# Fitting a two-helix minibinder to a DUF3224 protein

The surface this binder covered was mostly beta strand, with a few loops at its edges. It belonged to a bacterial DUF3224 domain-containing protein and offered a mix of aromatic, aliphatic and charged side chains. The binder, 76 residues long, laid two helices against it. Every structure and every change in binding described here was computed, and none was measured.

Target: MPQAVGTFETEWDERVHDEEEGVSRFSATVSKVFRGDLDGTASLQVLRTVGQVRTSAGYVAMERVNATLHGRSGTFVLQHNGTMSGGKFALSVVMVPDSGTGELKGLAGEMVIVNADGKHSYAFDYTLAD

Starting binder: DKKEALKELKENFQQSMEFMEFFEGIEENHQKKIKKDGKNDKKEKKALEIVERQYEVAKELKEEYEKQIEELEKEQ

Computed backbone of the complex, before any changes:
């Protein structure tokens, strides 16, 4: 199973959407630059809610990547679903099915963040059907 | 089972680091807005306080999971 690795940088723009009875909602856009086996850029649209307990929160996002992946060019979309509650985390960052374009048609995969030596790193496990 | 407990701890450790990265980006954004535009300072400061607390808890949990992993691996 092929794996792409490298680093990334982000730039956030988060805005307060509203707050009602201690439940805060935010929206954000994020731009990313990927370096390494993924080489290119991405943009995210994020919705985030923080519950009445400040350490209970969830987010969803759609991330459109425009990059080369081991030398193949195209775009694809990652969907994020994350929660934090009761000292536990759950995070899923997986491709939207059949979202690959160009040379990335047929791409499927899952991404994790790898914290190595204080750098923001990724590992993207994927398959690519012709 | 020791293998299953270790797998779960390592997953939680990894995810705590993913959330630390996530919160750090948000924190930096609100810090920049406060420094650049004091006019809407109150909303940005509240948002910053929220995410700073979330980052602190994620870091504490990451450290606790790391400690538990080390202790469990020593029992080998």

Each variant carried several substitutions in the binder and was compared with the reference, the best design up to that point. The starting binder was the first reference.

## 1. F19Y, F23D and V57H

The binder's F19 lay against the target's Y59, G82, T83 and F89, while F23 and V57 both touched target M84, and V57 also met T55. On this prediction, the substitutions would make binding much weaker.

Y19 touched only M84 and F89, D23 had no stable partner, and H57 kept just T55. Adding polar groups around a greasy methionine was probably costly, though the three effects could not be separated.

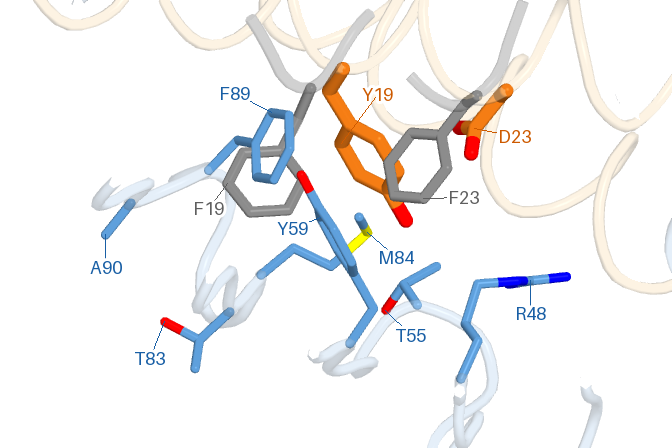
F19Y and F23D near target Y59, T83, M84 and F89, with old side chains in gray, new ones in orange and target residues in blue. Dashes in these pictures mark polar contacts in a single prediction; the text counts only contacts that most of the models share.

## 2. A47Y and Q54E

On the second helix, A47 grazed the target's V16 and F26, and Q54 hydrogen-bonded to target R48 and the R54 backbone. Carrying both substitutions, the binder was predicted to bind far worse than the reference.

Y47 reached V16 and F26, and E54 formed a salt bridge with R48, but the binder's H30 and I50 each lost packing. The bulky tyrosine may have disturbed its neighbors.

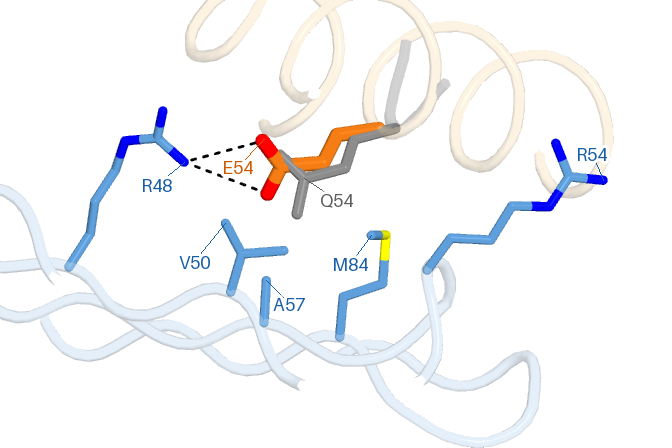
Q54E among target R48, V50 and R54.

## 3. F22I, N29F and H30S

F22 rested on the target's W12, R48 and Y59, N29 on W12 and D13, and H30 hydrogen-bonded to E14. With these substitutions, the binder was expected to grip much more loosely.

I22 no longer reached R48, and S30 held nothing steadily. F29 added contact with E14, but the binder's K33 lost its bonds to D13 and E14, suggesting a poorer fit along that strand.

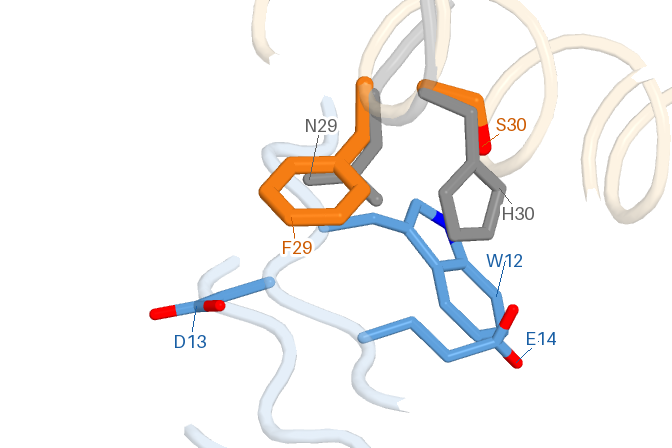
N29F and H30S beside target W12, D13 and E14.

## 4. E18M, E24I and I26L

E18 touched the target's L91 and I113 and bonded to the I113 backbone. E24 brushed target H120, and I26 sat on W12 and R48. The computed result for this variant was a large loss in binding.

M18 kept the packing without the hydrogen bond, I24 found no lasting partner, and L26 added E14. The binder's Q14 also lost its bond to I113. Those missing bonds may have mattered, but the contacts did not clearly explain so large a drop.

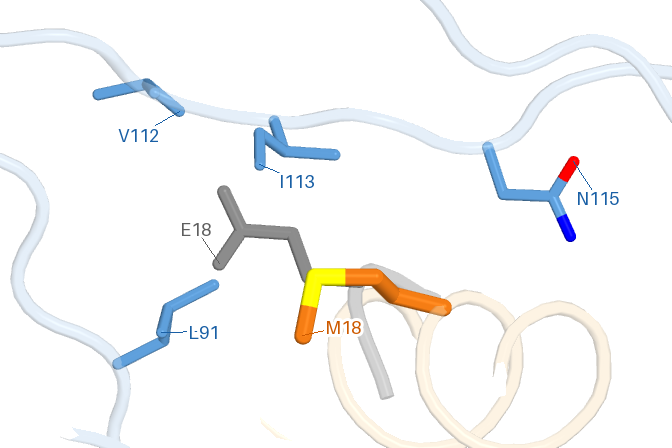
E18M near target L91, I113 and N115.

## 5. E24D and I26H

E24 had only a glancing contact with target H120, whereas I26 leaned on W12 and R48. By this prediction, the pair would weaken binding greatly.

No reliable bound arrangement emerged, so new contacts could not be read. A polar ring replacing isoleucine against tryptophan seemed the likelier cause.

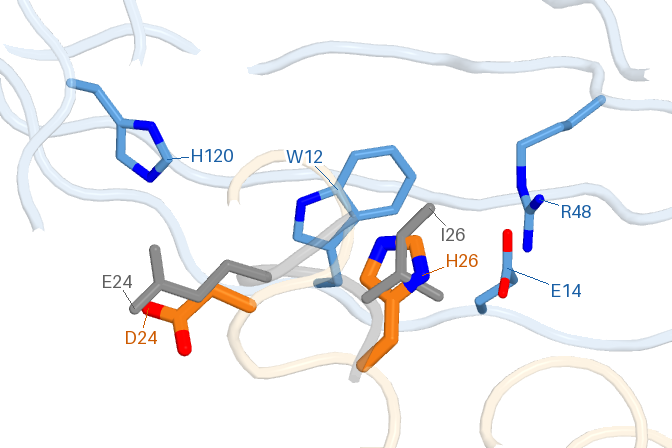
I26H and E24D with target W12, E14, R48 and H120.

## 6. F19Q and K33R

F19 covered the target's Y59, G82, T83 and F89, and K33 paired with target D13 and the E14 backbone. Carrying these substitutions, the binder bound far worse in the model.

Its position on the target was uncertain. Arginine preserved the positive charge, so suspicion fell mainly on the loss of the phenyl ring.

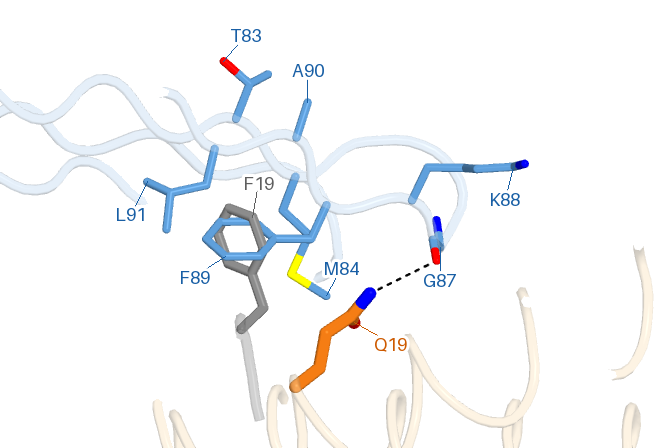
F19Q near target T83, M84 and F89.

## 7. F19V and E21Y

Alongside the change to F19, with its patch around target F89, came one to E21, which touched the target's F8 and H120. Once both were made, the predicted grip was looser than the reference's.

V19 reached only F89, and Y21 shifted to N115 and G118. The binder's Q14, Q15 and S16 also lost contacts. Valine was hydrophobic but probably too small to stand in for the ring.

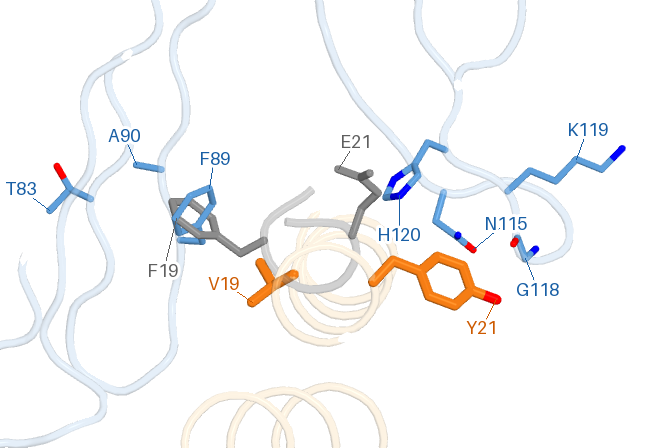
E21Y and F19V with target F89, N115, G118 and H120.

## 8. Q14T and N29K

Q14 hydrogen-bonded to the backbone of target I113, and N29 lay against W12 and D13. Binding, as computed, showed a large loss relative to the reference.

The variant had no dependable placement. Threonine might have been too short to reach the backbone, or lysine too long for its site, but neither idea could be checked.

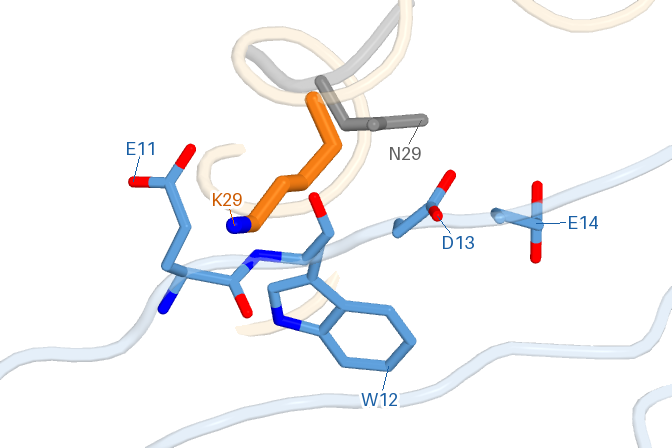
N29K near target E11, W12, D13 and E14, with the variant laid onto the earlier design's pose.

## 9. N12Q, M17K and N29S

N12 just reached the target's F89, M17 rested on N115, and N29 touched W12 and D13. On this prediction, the three substitutions would make binding stronger.

Q12 lay along target K88 and F89 and hydrogen-bonded to the F89 backbone. S29 kept W12 and bonded to the E14 backbone, while K17 only skimmed N115. The binder's E18 lost its bond to I113, but the new bonds to strand backbone plausibly outweighed that. All three substitutions were carried forward in the new reference.

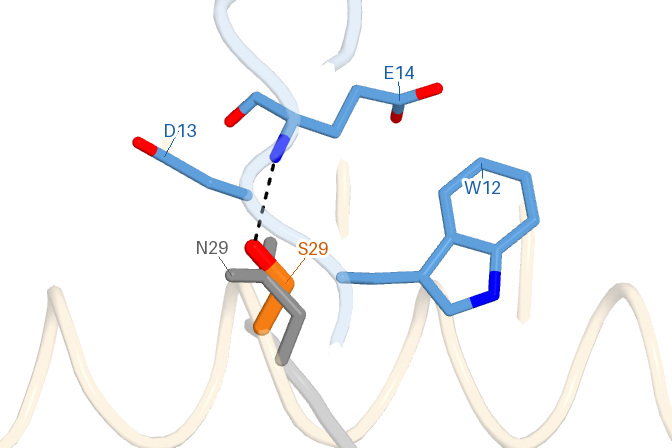
N29S beside target W12, D13 and E14.

## 10. Q12E and H30N

Q12 held the target's K88 and F89, and H30 both touched and hydrogen-bonded to target E14. Carrying this pair, the binder was predicted to bind far worse.

The model could not place it with confidence. Glutamate lacks the amide hydrogens that glutamine can donate to a backbone, and asparagine offers less surface than histidine, so either could have contributed.

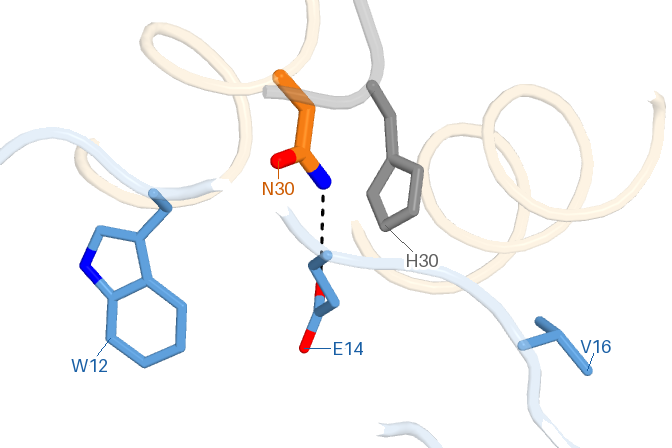
H30N near target W12, E14 and V16.

## 11. K43Y and K46E

K43 grazed the target's V16, and K46 formed a salt bridge with target E19 while sitting near the like-charged R54. With both replaced, the binder was expected to grip about as tightly as before.

Y43 still only grazed V16, and E46 lay near E19. Reversing the charge between an acid and a base may simply have traded one repulsion for another. The reference stayed.

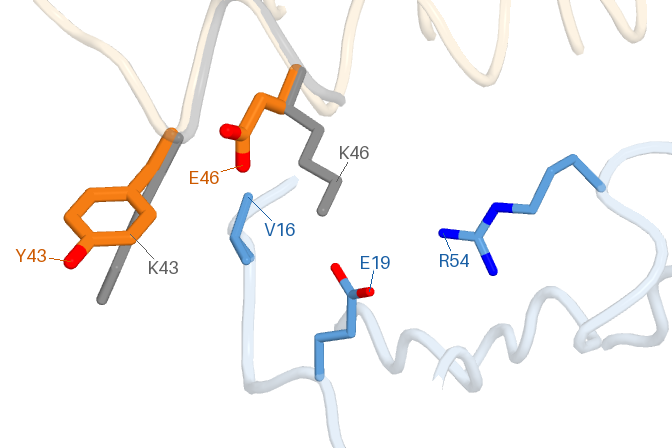
K46E and K43Y with target V16, E19 and R54.

## 12. E21D and H30D

In this reference, E21 touched the target's N115 and H120 and bonded to H120, while H30 bonded to E14. The predicted result was a loss in binding.

D21 kept H120 but let go of N115. D30 put a negative charge next to target E14, replacing a hydrogen bond with repulsion, which was the likelier cost.

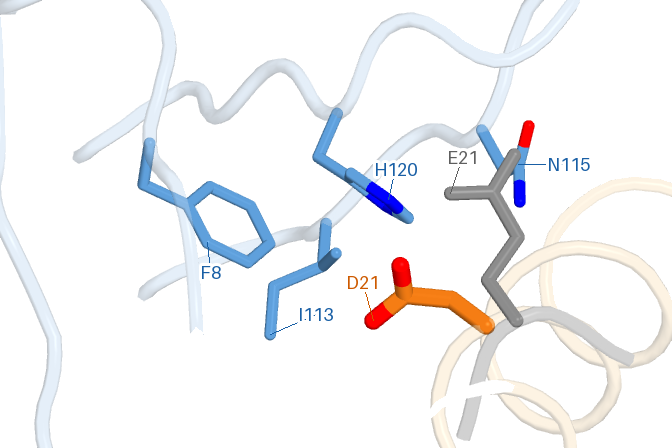
E21D near target N115 and H120.

## 13. Q15L and E18V

Q15 lay against the target's F89 and A90, and E18 against L91 and I113. According to the prediction, these substitutions would strengthen binding.

L15 touched F89 and L91, and V18 touched I113 and V114. The binder's F22 gained L91 and gave up W12, while Q14 lost its bond to I113. Nonpolar side chains probably suited this greasy patch better, although shape seemed to matter too, since methionine at 18 had been part of a losing variant. Both substitutions joined the reference.

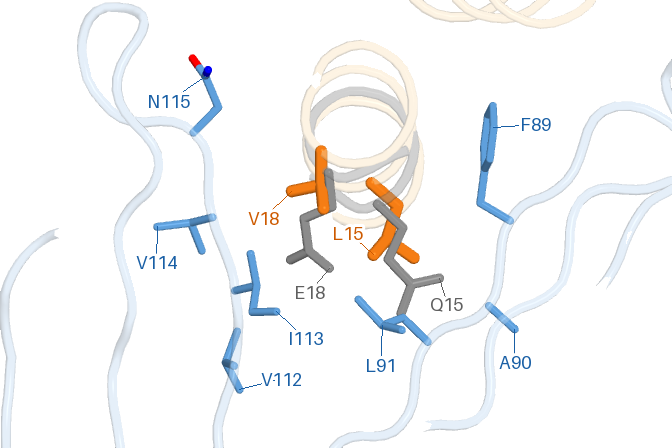
E18V and Q15L against target F89, L91, I113 and V114.

## 14. H30W, R53D and Q54E

H30 bonded to the target's E14, and R53 brushed T55. Q54 touched target V50 and bonded to R48 and the R54 backbone. Carrying all three substitutions, the binder was predicted to bind like the reference.

W30 kept the E14 bond and spread onto R15, V16 and F26. D53 and E54 formed salt bridges with target R54 and R48, respectively. Losing the backbone bond and some packing elsewhere may have offset these additions, and none of the substitutions was kept.

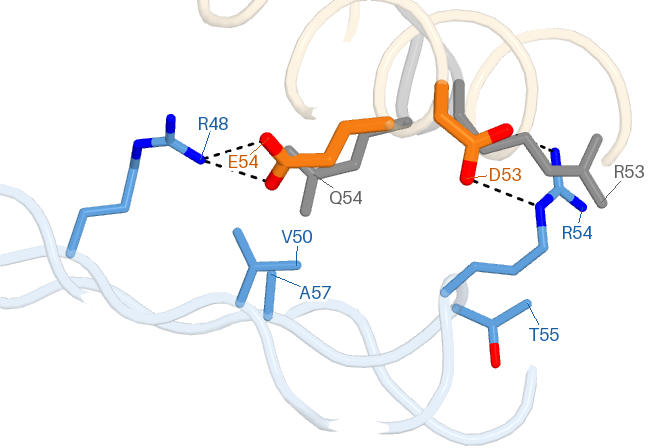
Q54E and R53D near target R48, V50, R54 and T55.

## 15. E21G, K32R and E70K

E21 hydrogen-bonded to the target's N115 and H120, K32 paired with target E11, and E70 had no regular partner. Once these were replaced, the modelled grip was about the same.

G21 scarcely met H120, which the binder's F22 now touched. R32 kept the salt bridge and added a bond to the W12 backbone, and K70 stayed clear of the target. The E21 bonds appeared dispensable, or else were compensated.

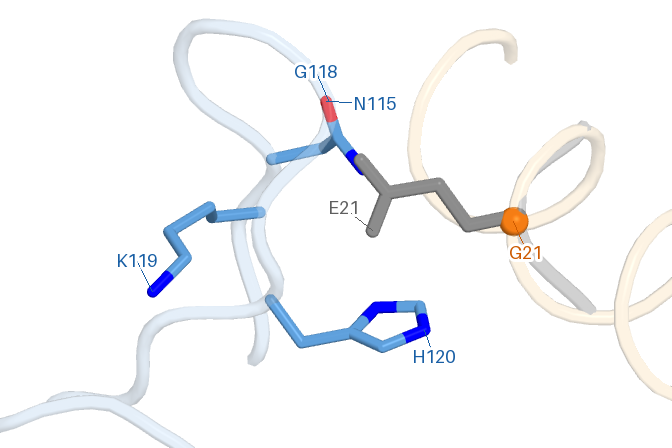
E21G near target N115 and H120.

## 16. E21G and H30W

This pairing changed E21, bonded to target N115 and H120, and H30, bonded to target E14. The computed result was parity with the reference.

W30 again kept its hydrogen bond and covered R15, V16 and F26, while G21 gave up its bonds. Like histidine, tryptophan has a ring NH to donate, which may explain why it was tolerated where serine, asparagine and aspartate had accompanied losses.

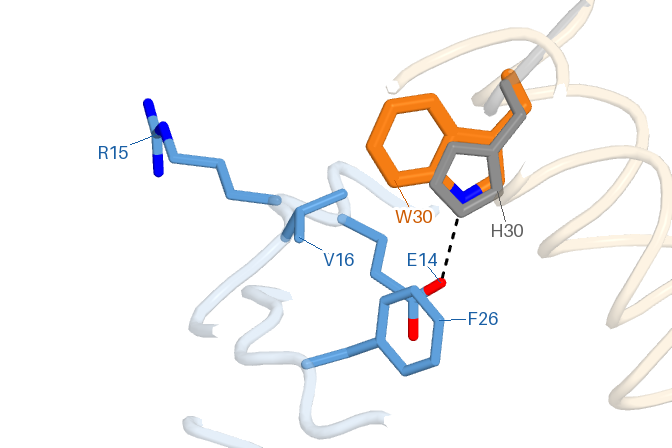
H30W against target E14, R15, V16 and F26.

## 17. K46L and Y65M

K46 paired with the target's E19 near R54, and Y65 hydrogen-bonded to the backbone of target G87. On this prediction, replacing them would make no appreciable difference to binding.

L46 only brushed E19, and M65 only brushed F89. The lost polar contacts probably contributed little, perhaps because water could satisfy those groups nearly as well.

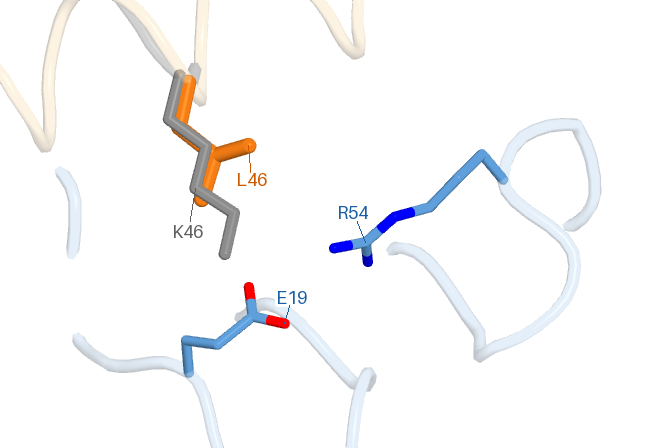
K46L near target E19 and R54.

## 18. K32R and Q54E

K32 formed a salt bridge with target E11, and Q54 contacted the target's R48, V50 and R54. Carrying both substitutions, the binder was expected to bind much as the reference did.

R32 held E11 and bonded to the W12 backbone, while E54 traded its hydrogen bonds for a salt bridge with R48. A second neutral result with Q54E pointed toward A47Y as the problem in variant 2, although the reference had changed since then.

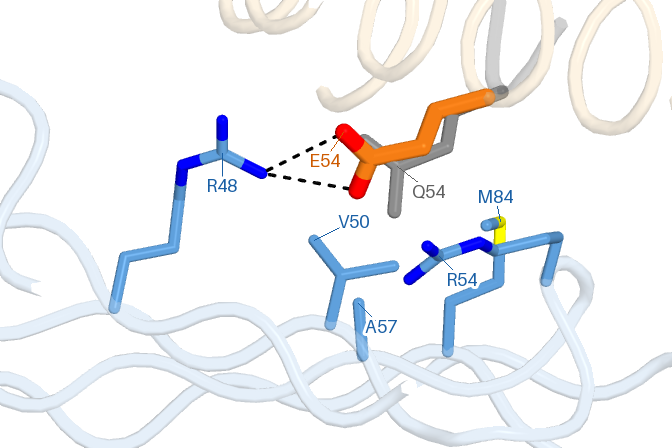
Q54E with target R48, V50 and R54.

## 19. F19N, E21F and I26T

F19 lay on the target's G82, T83, M84 and F89, E21 bonded to N115 and H120, and I26 touched W12 and R48. With these substitutions made, the predicted grip was far looser.

N19 retained only F89, F21 only H120, and T26 exchanged R48 for E14. Since position 21 had tolerated glycine, shrinking two hydrophobic side chains into polar ones was the likelier cause.

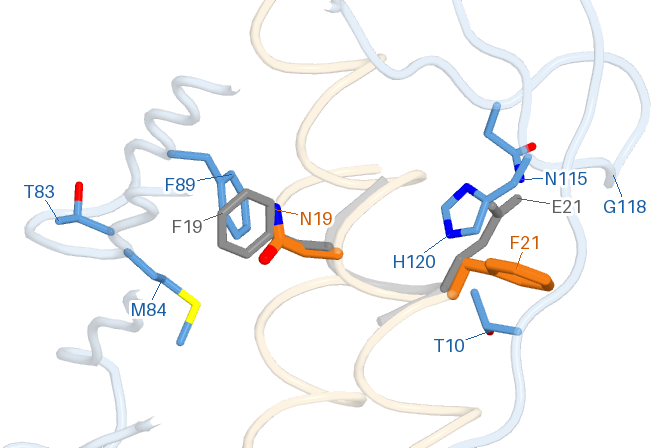
E21F and F19N with target T83, M84, F89, N115 and H120.

## What this target wants

The best design was variant 13, which added N12Q, Q15L, M17K, E18V and N29S to the starting binder. It was predicted to bind far better than the start, with a confidently modelled interface.

Final binder: DKKEALKELKEQFQLSKVFMEFFEGIEESHQKKIKKDGKNDKKEKKALEIVERQYEVAKELKEEYEKQIEELEKEQ

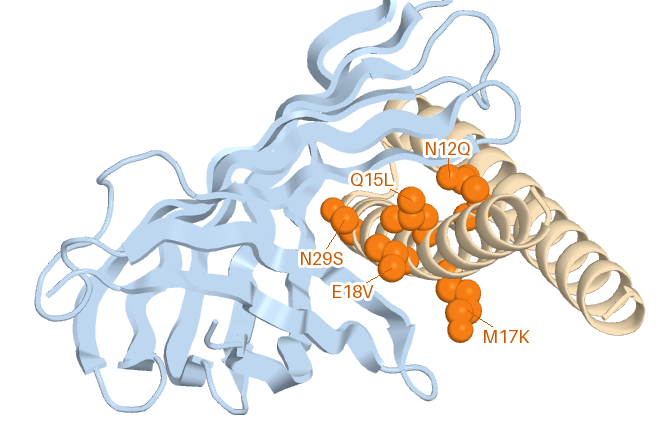
The final complex, with the target in pale blue, the binder in pale orange and side chains that differ from the start as orange spheres.

The predictions favored a hydrophobic face on the first helix: L15 and V18 against the target's F89, L91, I113 and V114, F19 and F22 against the region around M84, F89 and Y59, and I26 against W12 and R48. Every variant that replaced F19 or I26 lost ground, though always with other substitutions present.

Around that core, they favored neutral side chains that hydrogen-bond to target backbone, namely glutamine at binder position 12 and a small serine at 29. Position 30 did best with a ring able to donate a hydrogen bond to target E14. Binder positions 21, 32, 46, 54 and 65 were more forgiving, and extra salt bridges from the second helix brought no predicted gain.

The changes to avoid, on these predictions, were polar or smaller residues in the hydrophobic core, an acid facing target E14, and probably bulky side chains at binder positions 29 and 47.